The target was a glycosyltransferase family 2 protein from Citrobacter.

Target sequence: MDTPFLLSVIIPCYNCQDYIYECLQSVSSQIDDSVEIIVINDGSTDNSLKEIELFISENKNKSIKLITQTNQGVSAARNTGIDVCSGKYLAFLDGDDLWDSTFWEKINPTLVMLPTY

Starting binder: MKELDDIEPHRLNKDGKVIAGYIIPKDEETGTYSVSFVSSDPNDEPTEEELKLFKKIAKKLNQ

This is the structural model for those sequences.
Amino acid sequence: MDTPFLLSVIIPCYNCQDYIYECLQSVSSQIDDSVEIIVINDGSTDNSLKEIELFISENKNKSIKLITQTNQGVSAARNTGIDVCSGKYLAFLDGDDLWDSTFWEKINPTLVMLPTY
Amino acid sequence: MKELDDIEPHRLNKDGKVIAGYIIPKDEETGTYSVSFVSSDPNDEPTEEELKLFKKIAKKLNQ
Repeated sequence: MDTPFLLSVIIPCYNCQDYIYECLQSVSSQIDDSVEIIVINDGSTDNSLKEIELFISENKNKSIKLITQTNQGVSAARNTGIDVCSGKYLAFLDGDDLWDSTFWEKINPTLVMLPTY
Repeated sequence: MKELDDIEPHRLNKDGKVIAGYIIPKDEETGTYSVSFVSSDPNDEPTEEELKLFKKIAKKLNQ
């Protein structure tokens, strides 16, 4: 009965307290139920975790996974996200970046037609 | 999977927001990964540098 997610957005986060809430908002505001968000808190020492937890508490209608790990670097954090995701497609977004407000609506309909490498 | 931290990031608009990058399809039958270019502009094409990077990413994902 459950369908797999279409897209998993993997968001590594290390000491991004000033950026991570807006980063998450830029994704969550434009996605639908076919998209999951996977946040990897890579051992942050600032208020990043509190910001992520606040966002999750305010967005319970979205599918958001949070994994906290000891700091191992962005590559390890991305691999953790790959290991736990279930999307047909994967995307990475750094915790200090933002999606443009039309990004998902523009790329979503093209996914099945894209050349692959 | 190793060395994903050296991958060039997305293309940004003038406001610093992501408008193009790559996405990773997973082949359901083989469990292998590939890489595709995605852009808000349907007429955009990847550069030669981006294509080389995409092939490198796909190779690393399947190690």

All structures and binding effects here were computed rather than measured, and they could be mistaken.

In the first step the binder underwent S40→W, and its complex with the target was predicted to form less readily. S40, in a loop, had rested against the target's K106, and the tryptophan kept that contact while also reaching the target's D100. A large ring may have been a poor match for these charged neighbours, though the contacts alone did not explain the loss. The starting design remained the parent sequence.

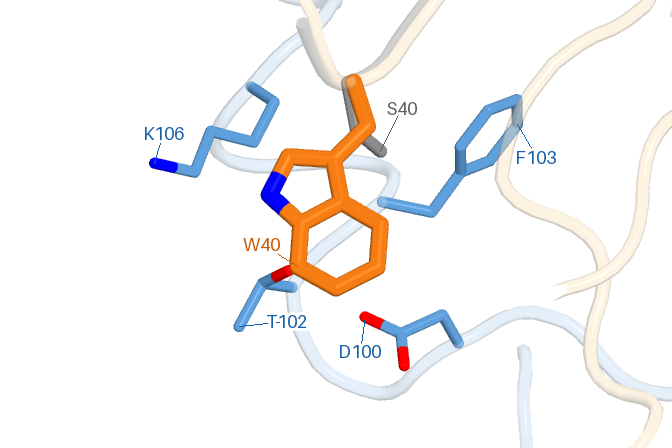
S40→W beside the target's D100, F103 and K106, with the old side chain gray, the new one orange and target residues blue. Each close-up shows one of several predicted models, with close polar atoms joined by dashes; some don't hold up in repeat predictions, and the text doesn't count them.

With N13→D, A20→T and K26→L together, the binder was predicted to hold the target far more loosely, and it could no longer be placed with confidence. N13, on the binder's first strand, had hydrogen-bonded to the target's D100, A20 had grazed the target's F103, and K26 had made a main-chain hydrogen bond with the target's K88. Aspartate would set one negative charge against another at D100, a plausible cost, but this step could not separate the three substitutions.

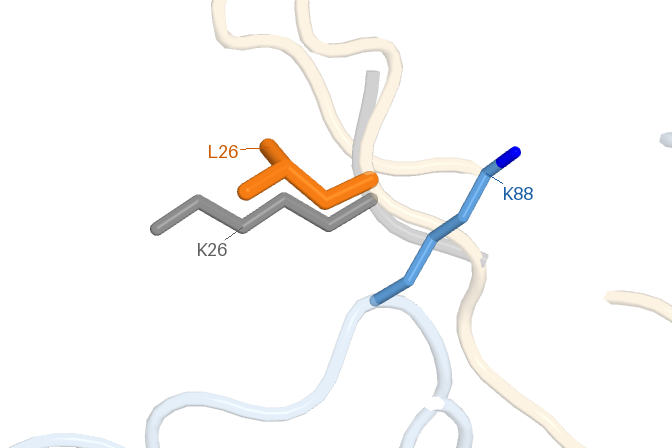
K26→L next to the target's K88.

Making H10→P, K26→E and A58→Y sent predicted binding sharply down and left the binding mode uncertain. H10, in a loop, and A58, in the helix, had only brushed the target's D97 and Y117, respectively. Glutamate at 26 might have seemed a natural partner for the target's K88, but the original bond there ran between backbones and implied no charge pairing. Proline's rigidity or tyrosine's bulk could equally have done the damage.

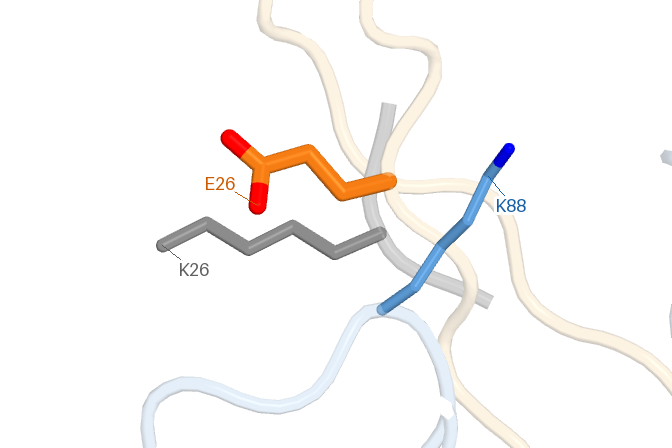
K26→E next to the target's K88.

For the variant with V18→F, A20→I and Y22→M, the predicted strength of binding shrank greatly, and no reliable complex emerged. All three sat on the binder's second strand. V18 had paired its backbone with the target's L98 and D100 and nestled against L98, W99 and F103, while Y22 had leaned on the target's F92. Enlarging both V18 and A20 near F103 may have crowded the strand away from its backbone partners.

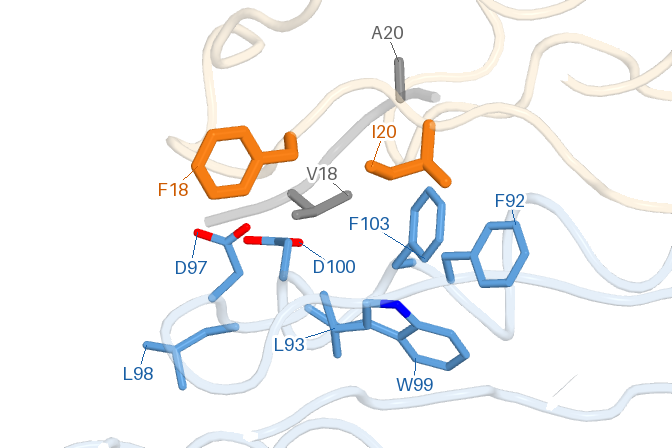
V18→F and A20→I laid onto the parent's pose, near the target's L98, W99, D100 and F103.

When the binder underwent K26→W alone, the complex was predicted to form far less readily, with no well-defined arrangement. Tryptophan could in principle make the same main-chain bond to the target's K88, so that contact did not account for the result. Leucine and glutamate had also appeared in poor variants, which suggested that lysine's flexibility or positive charge mattered in this loop just beyond the second strand.

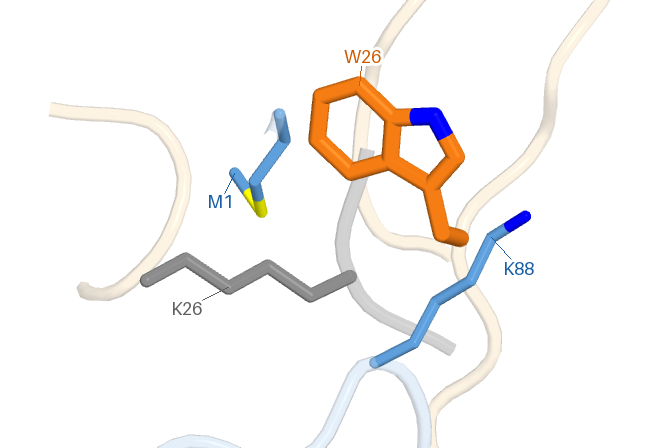
K26→W with the target's M1 and K88.

As for L4→W, the modelled binder held the target much more loosely and had no clear position on it. L4, in the N-terminal loop, had made backbone hydrogen bonds to the target's S75 and R78 while its side chain lay against R78 and F92. Leucine suited the aliphatic stem of an arginine and the face of a phenyl ring, and the broader indole probably could not fit between them.

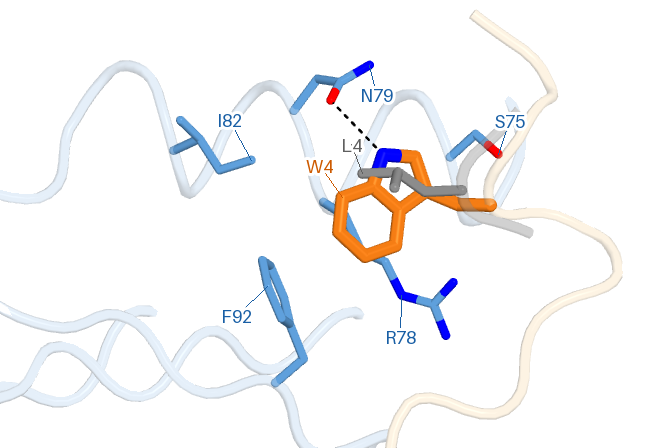
L4→W among the target's S75, R78, N79, I82 and F92.

Introducing S39→W lowered predicted binding steeply and made the docking unreliable. S39, on the third strand, had only skimmed I107 on a target helix. Such a light contact did not necessarily mean there was space to fill, and tryptophan may have collided with the target or disturbed the binder's own strands.

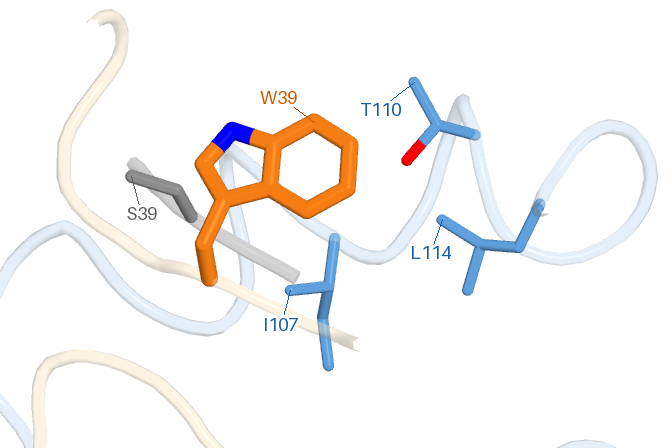
S39→W near the target's I107, T110 and L114.

In the variant carrying A20→H, Y22→F and L51→I, computed binding weakened greatly, and the partners had no dependable arrangement. Phenylalanine preserved the ring that had met the target's F92, and isoleucine kept the greasy character with which the helical L51 had met the target's Y117. Histidine was the most drastic change, a polar ring where a methyl group had just reached the target's F103. Position 20 may have needed to stay small, but it was never changed alone.

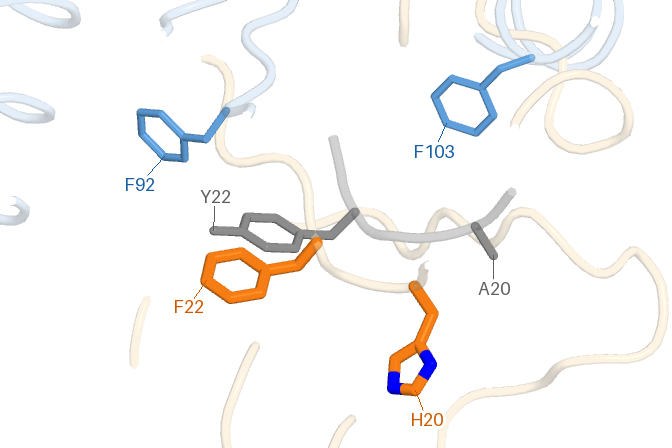
Y22→F and A20→H laid onto the parent's pose, with the target's F92 and F103.

Once the binder took on L4→N, I19→V and F37→V, the complex was expected to form much less readily, and its geometry was in doubt. Asparagine put a short polar group where leucine had covered the target's R78 and F92. The valines trimmed I19, which had touched the target's D100, and F37, which had only marginally reached the target's L114. With the earlier tryptophan, this hinted that position 4 needed both moderate size and nonpolar character, although the valines may have contributed.

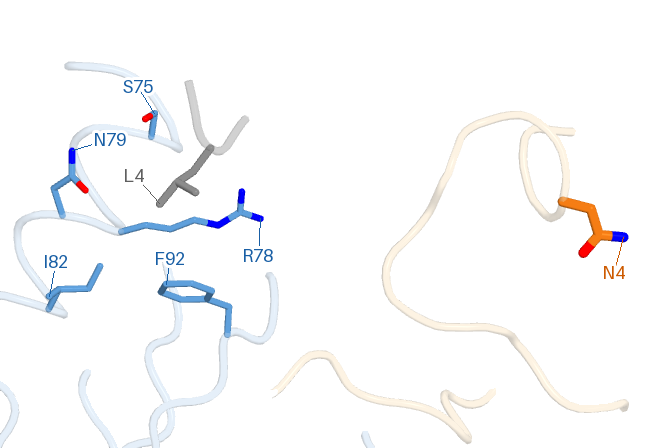
L4→N laid onto the parent's pose, among the target's S75, R78, N79, I82 and F92.

With K2→Q, I23→K and F54→N, the binder was predicted to grip far more loosely and could not be positioned reliably. K2 had been only lightly in touch with the target's N79. On the second strand, however, I23 had sat in a hydrophobic patch formed by the target's L7, Y89 and L111, and in the helix F54 had lain against the target's Y117. Burying a charge in that patch or losing the aromatic contact would each be a likely cost.

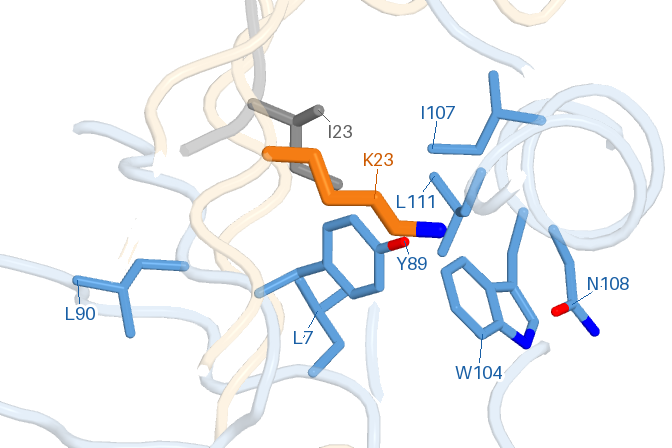
I23→K laid onto the parent's pose, with target residues including L7, Y89, I107 and L111.

Making F37→L by itself drove predicted binding far down, leaving no trustworthy model of the complex. This third-strand residue had hardly met the target's L114, so the interface offered little explanation. Since valine here had also been part of a poor variant, the ring may have been supporting the binder's own fold.

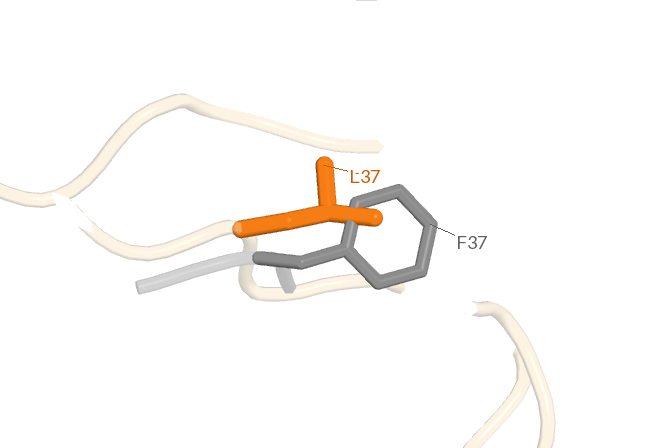
F37→L, with no target residue close enough to be drawn.

For the L4→Q, V35→W and S36→V variant, the expected strength of binding fell a long way, and the placement was unresolved. V35 had paired its backbone with the target's Y117, and S36, on the third strand, had touched the target's L114 and hydrogen-bonded to the backbone of P115. Valine has no hydroxyl to offer, tryptophan might have crowded the pairing, and glutamine again made position 4 polar. Any of these could have been responsible.

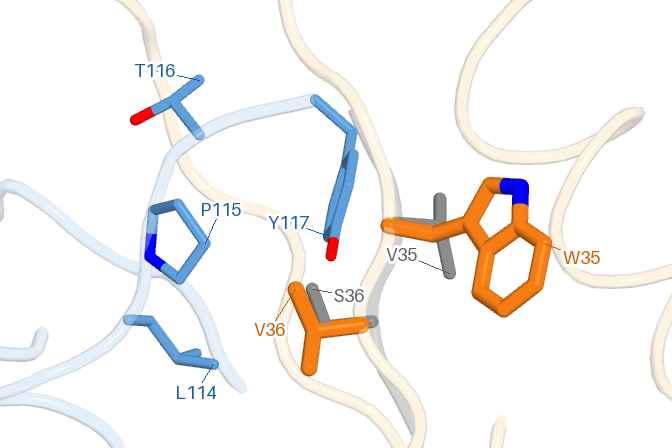
S36→V and V35→W along the target's L114, P115, T116 and Y117.

When the binder underwent I24→L, P25→W and E28→Q, the complex was predicted to form far less readily. Leucine at 24 kept the backbone bond to the target's L90 and the contact with F92, but no longer packed against L90. Tryptophan at 25 still met the target's Y89, while position 28 lost its faint touch on the target's K88. Nearby, the binder's I23, K26 and Y33 lost their contacts with the target's L7, K88 and L90, respectively. The end of the second strand had apparently shifted, loosening its neighbours too.

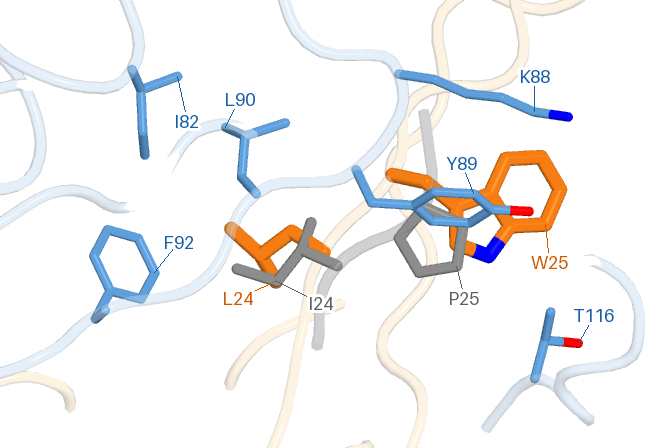
I24→L and P25→W against the target's K88, Y89, L90 and F92.

As for I19→L, V35→T and S40→Y, modelled binding was much looser, with no convincing orientation. Leucine moved the branch point of the side chain that had touched the target's D100, and threonine added polarity beside the backbone pairing with the target's Y117. Tyrosine brought a large ring to the target's K106, as tryptophan had, consistent with a preference for a small residue at 40 without establishing it.

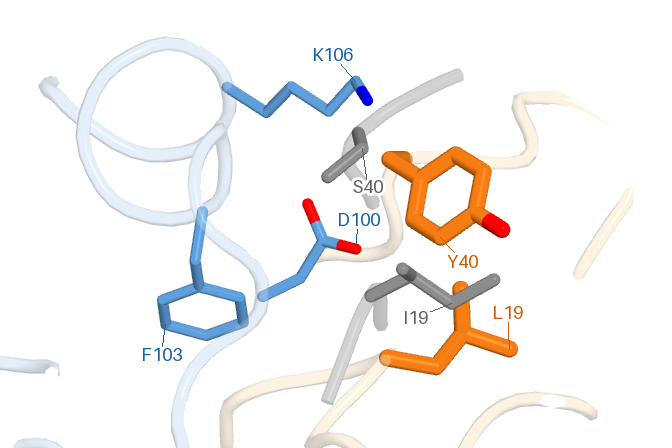
S40→Y and I19→L near the target's D100, F103 and K106.

Introducing I7→V, E8→K and Y22→P raised predicted binding. Neither I7 nor E8, both in the N-terminal loop, had held a lasting contact. Now V7 lay against the target's R78 and F92, and K8 formed salt bridges with the target's D94 and D97, an acidic pair likely to have repelled glutamate. Proline at 22 gave up the tyrosine's contact with F92. The loop also settled more closely, with the binder's K2 making backbone hydrogen bonds to the target's S75 and N79, and L4 reaching N79. The charge reversal was an attractive explanation, but no variant isolated it. All three substitutions were carried forward as the new parent sequence.

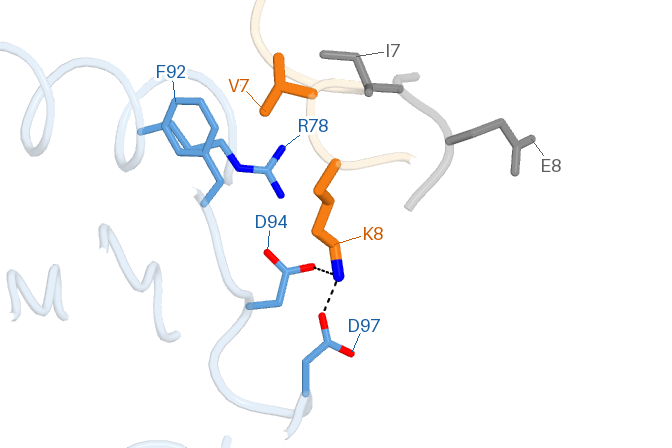
E8→K and I7→V, with the old binder laid onto the new pose, beside the target's R78, F92, D94 and D97.

For the L51→K variant of that parent, the predicted strength of binding grew. This helix position touched the target's Y117 both before and after, and the binder's K55 regained a contact with Y117 seen in the starting design. Lysine can lay its aliphatic stem along an aromatic ring while keeping its charge in water, which may have suited this site better than a wholly nonpolar side chain. K51 joined the parent sequence.

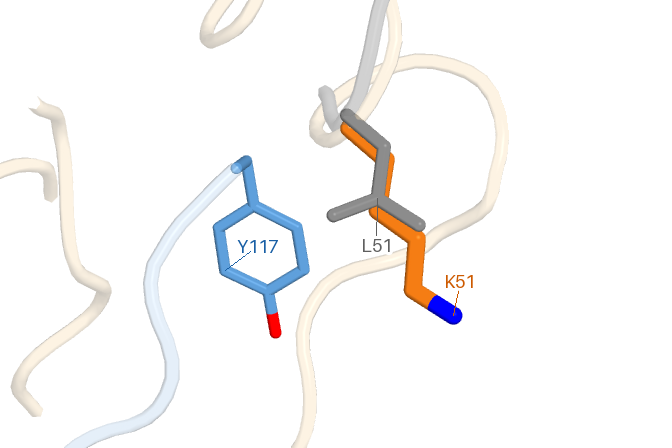
L51→K beside the target's Y117.

When the binder then underwent P25→M, the complex was predicted to form much less readily. Methionine touched the target's Y89 just as proline had, so the contacts did not explain the drop. Tryptophan had likewise kept that contact in a poor variant, suggesting that proline's compact ring and restrained backbone helped shape the end of the second strand. P25 was retained.

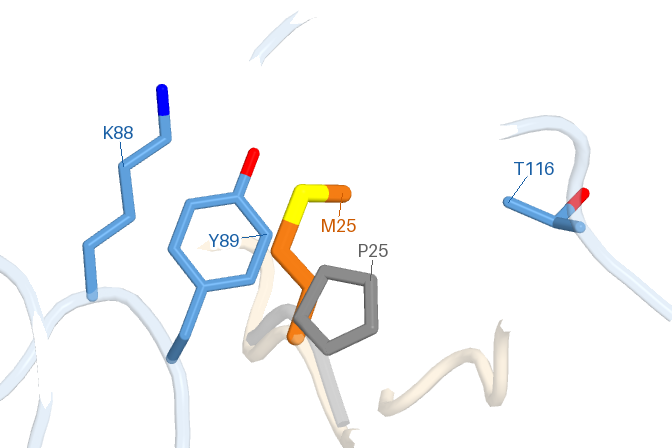
P25→M near the target's K88, Y89 and T116.

The best design carried I7→V, E8→K, Y22→P and L51→K. It was predicted to bind far better than the starting design, and its interface was modelled with confidence.

Final binder: MKELDDVKPHRLNKDGKVIAGPIIPKDEETGTYSVSFVSSDPNDEPTEEEKKLFKKIAKKLNQ

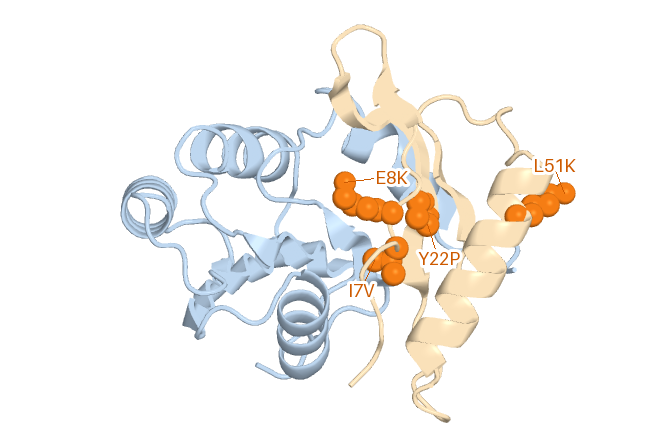
The whole final complex, with the target pale blue, the binder pale orange and the side chains that differ from the start as orange spheres.

Taken together, the predictions favored a binder that paired its backbone with the target's: V18 with the target's L98 and D100, I24 with L90, K26 with K88, and V35 with Y117. Around that frame they favored medium-sized aliphatic side chains, with the binder's V18 against the target's W99 and F103, I23 in the L7, Y89 and L111 patch, I24 on F92, and L4 and V7 along R78. The preferred design also offered lysine at 8 to the target's D94 and D97, neutral hydrogen-bonding groups at 13 and 36 to D100 and the P115 backbone, and K51, F54 and K55 to Y117.

Single substitutions argued against tryptophan at binder positions 4, 26, 39 and 40, and for keeping P25 and F37, whose value was not evident from their contacts. Less certainly, because the changes came in groups, the predictions disfavored bulk at 18 and 20, polar residues at 4, 23 and 54, and negative charge facing the target's aspartates.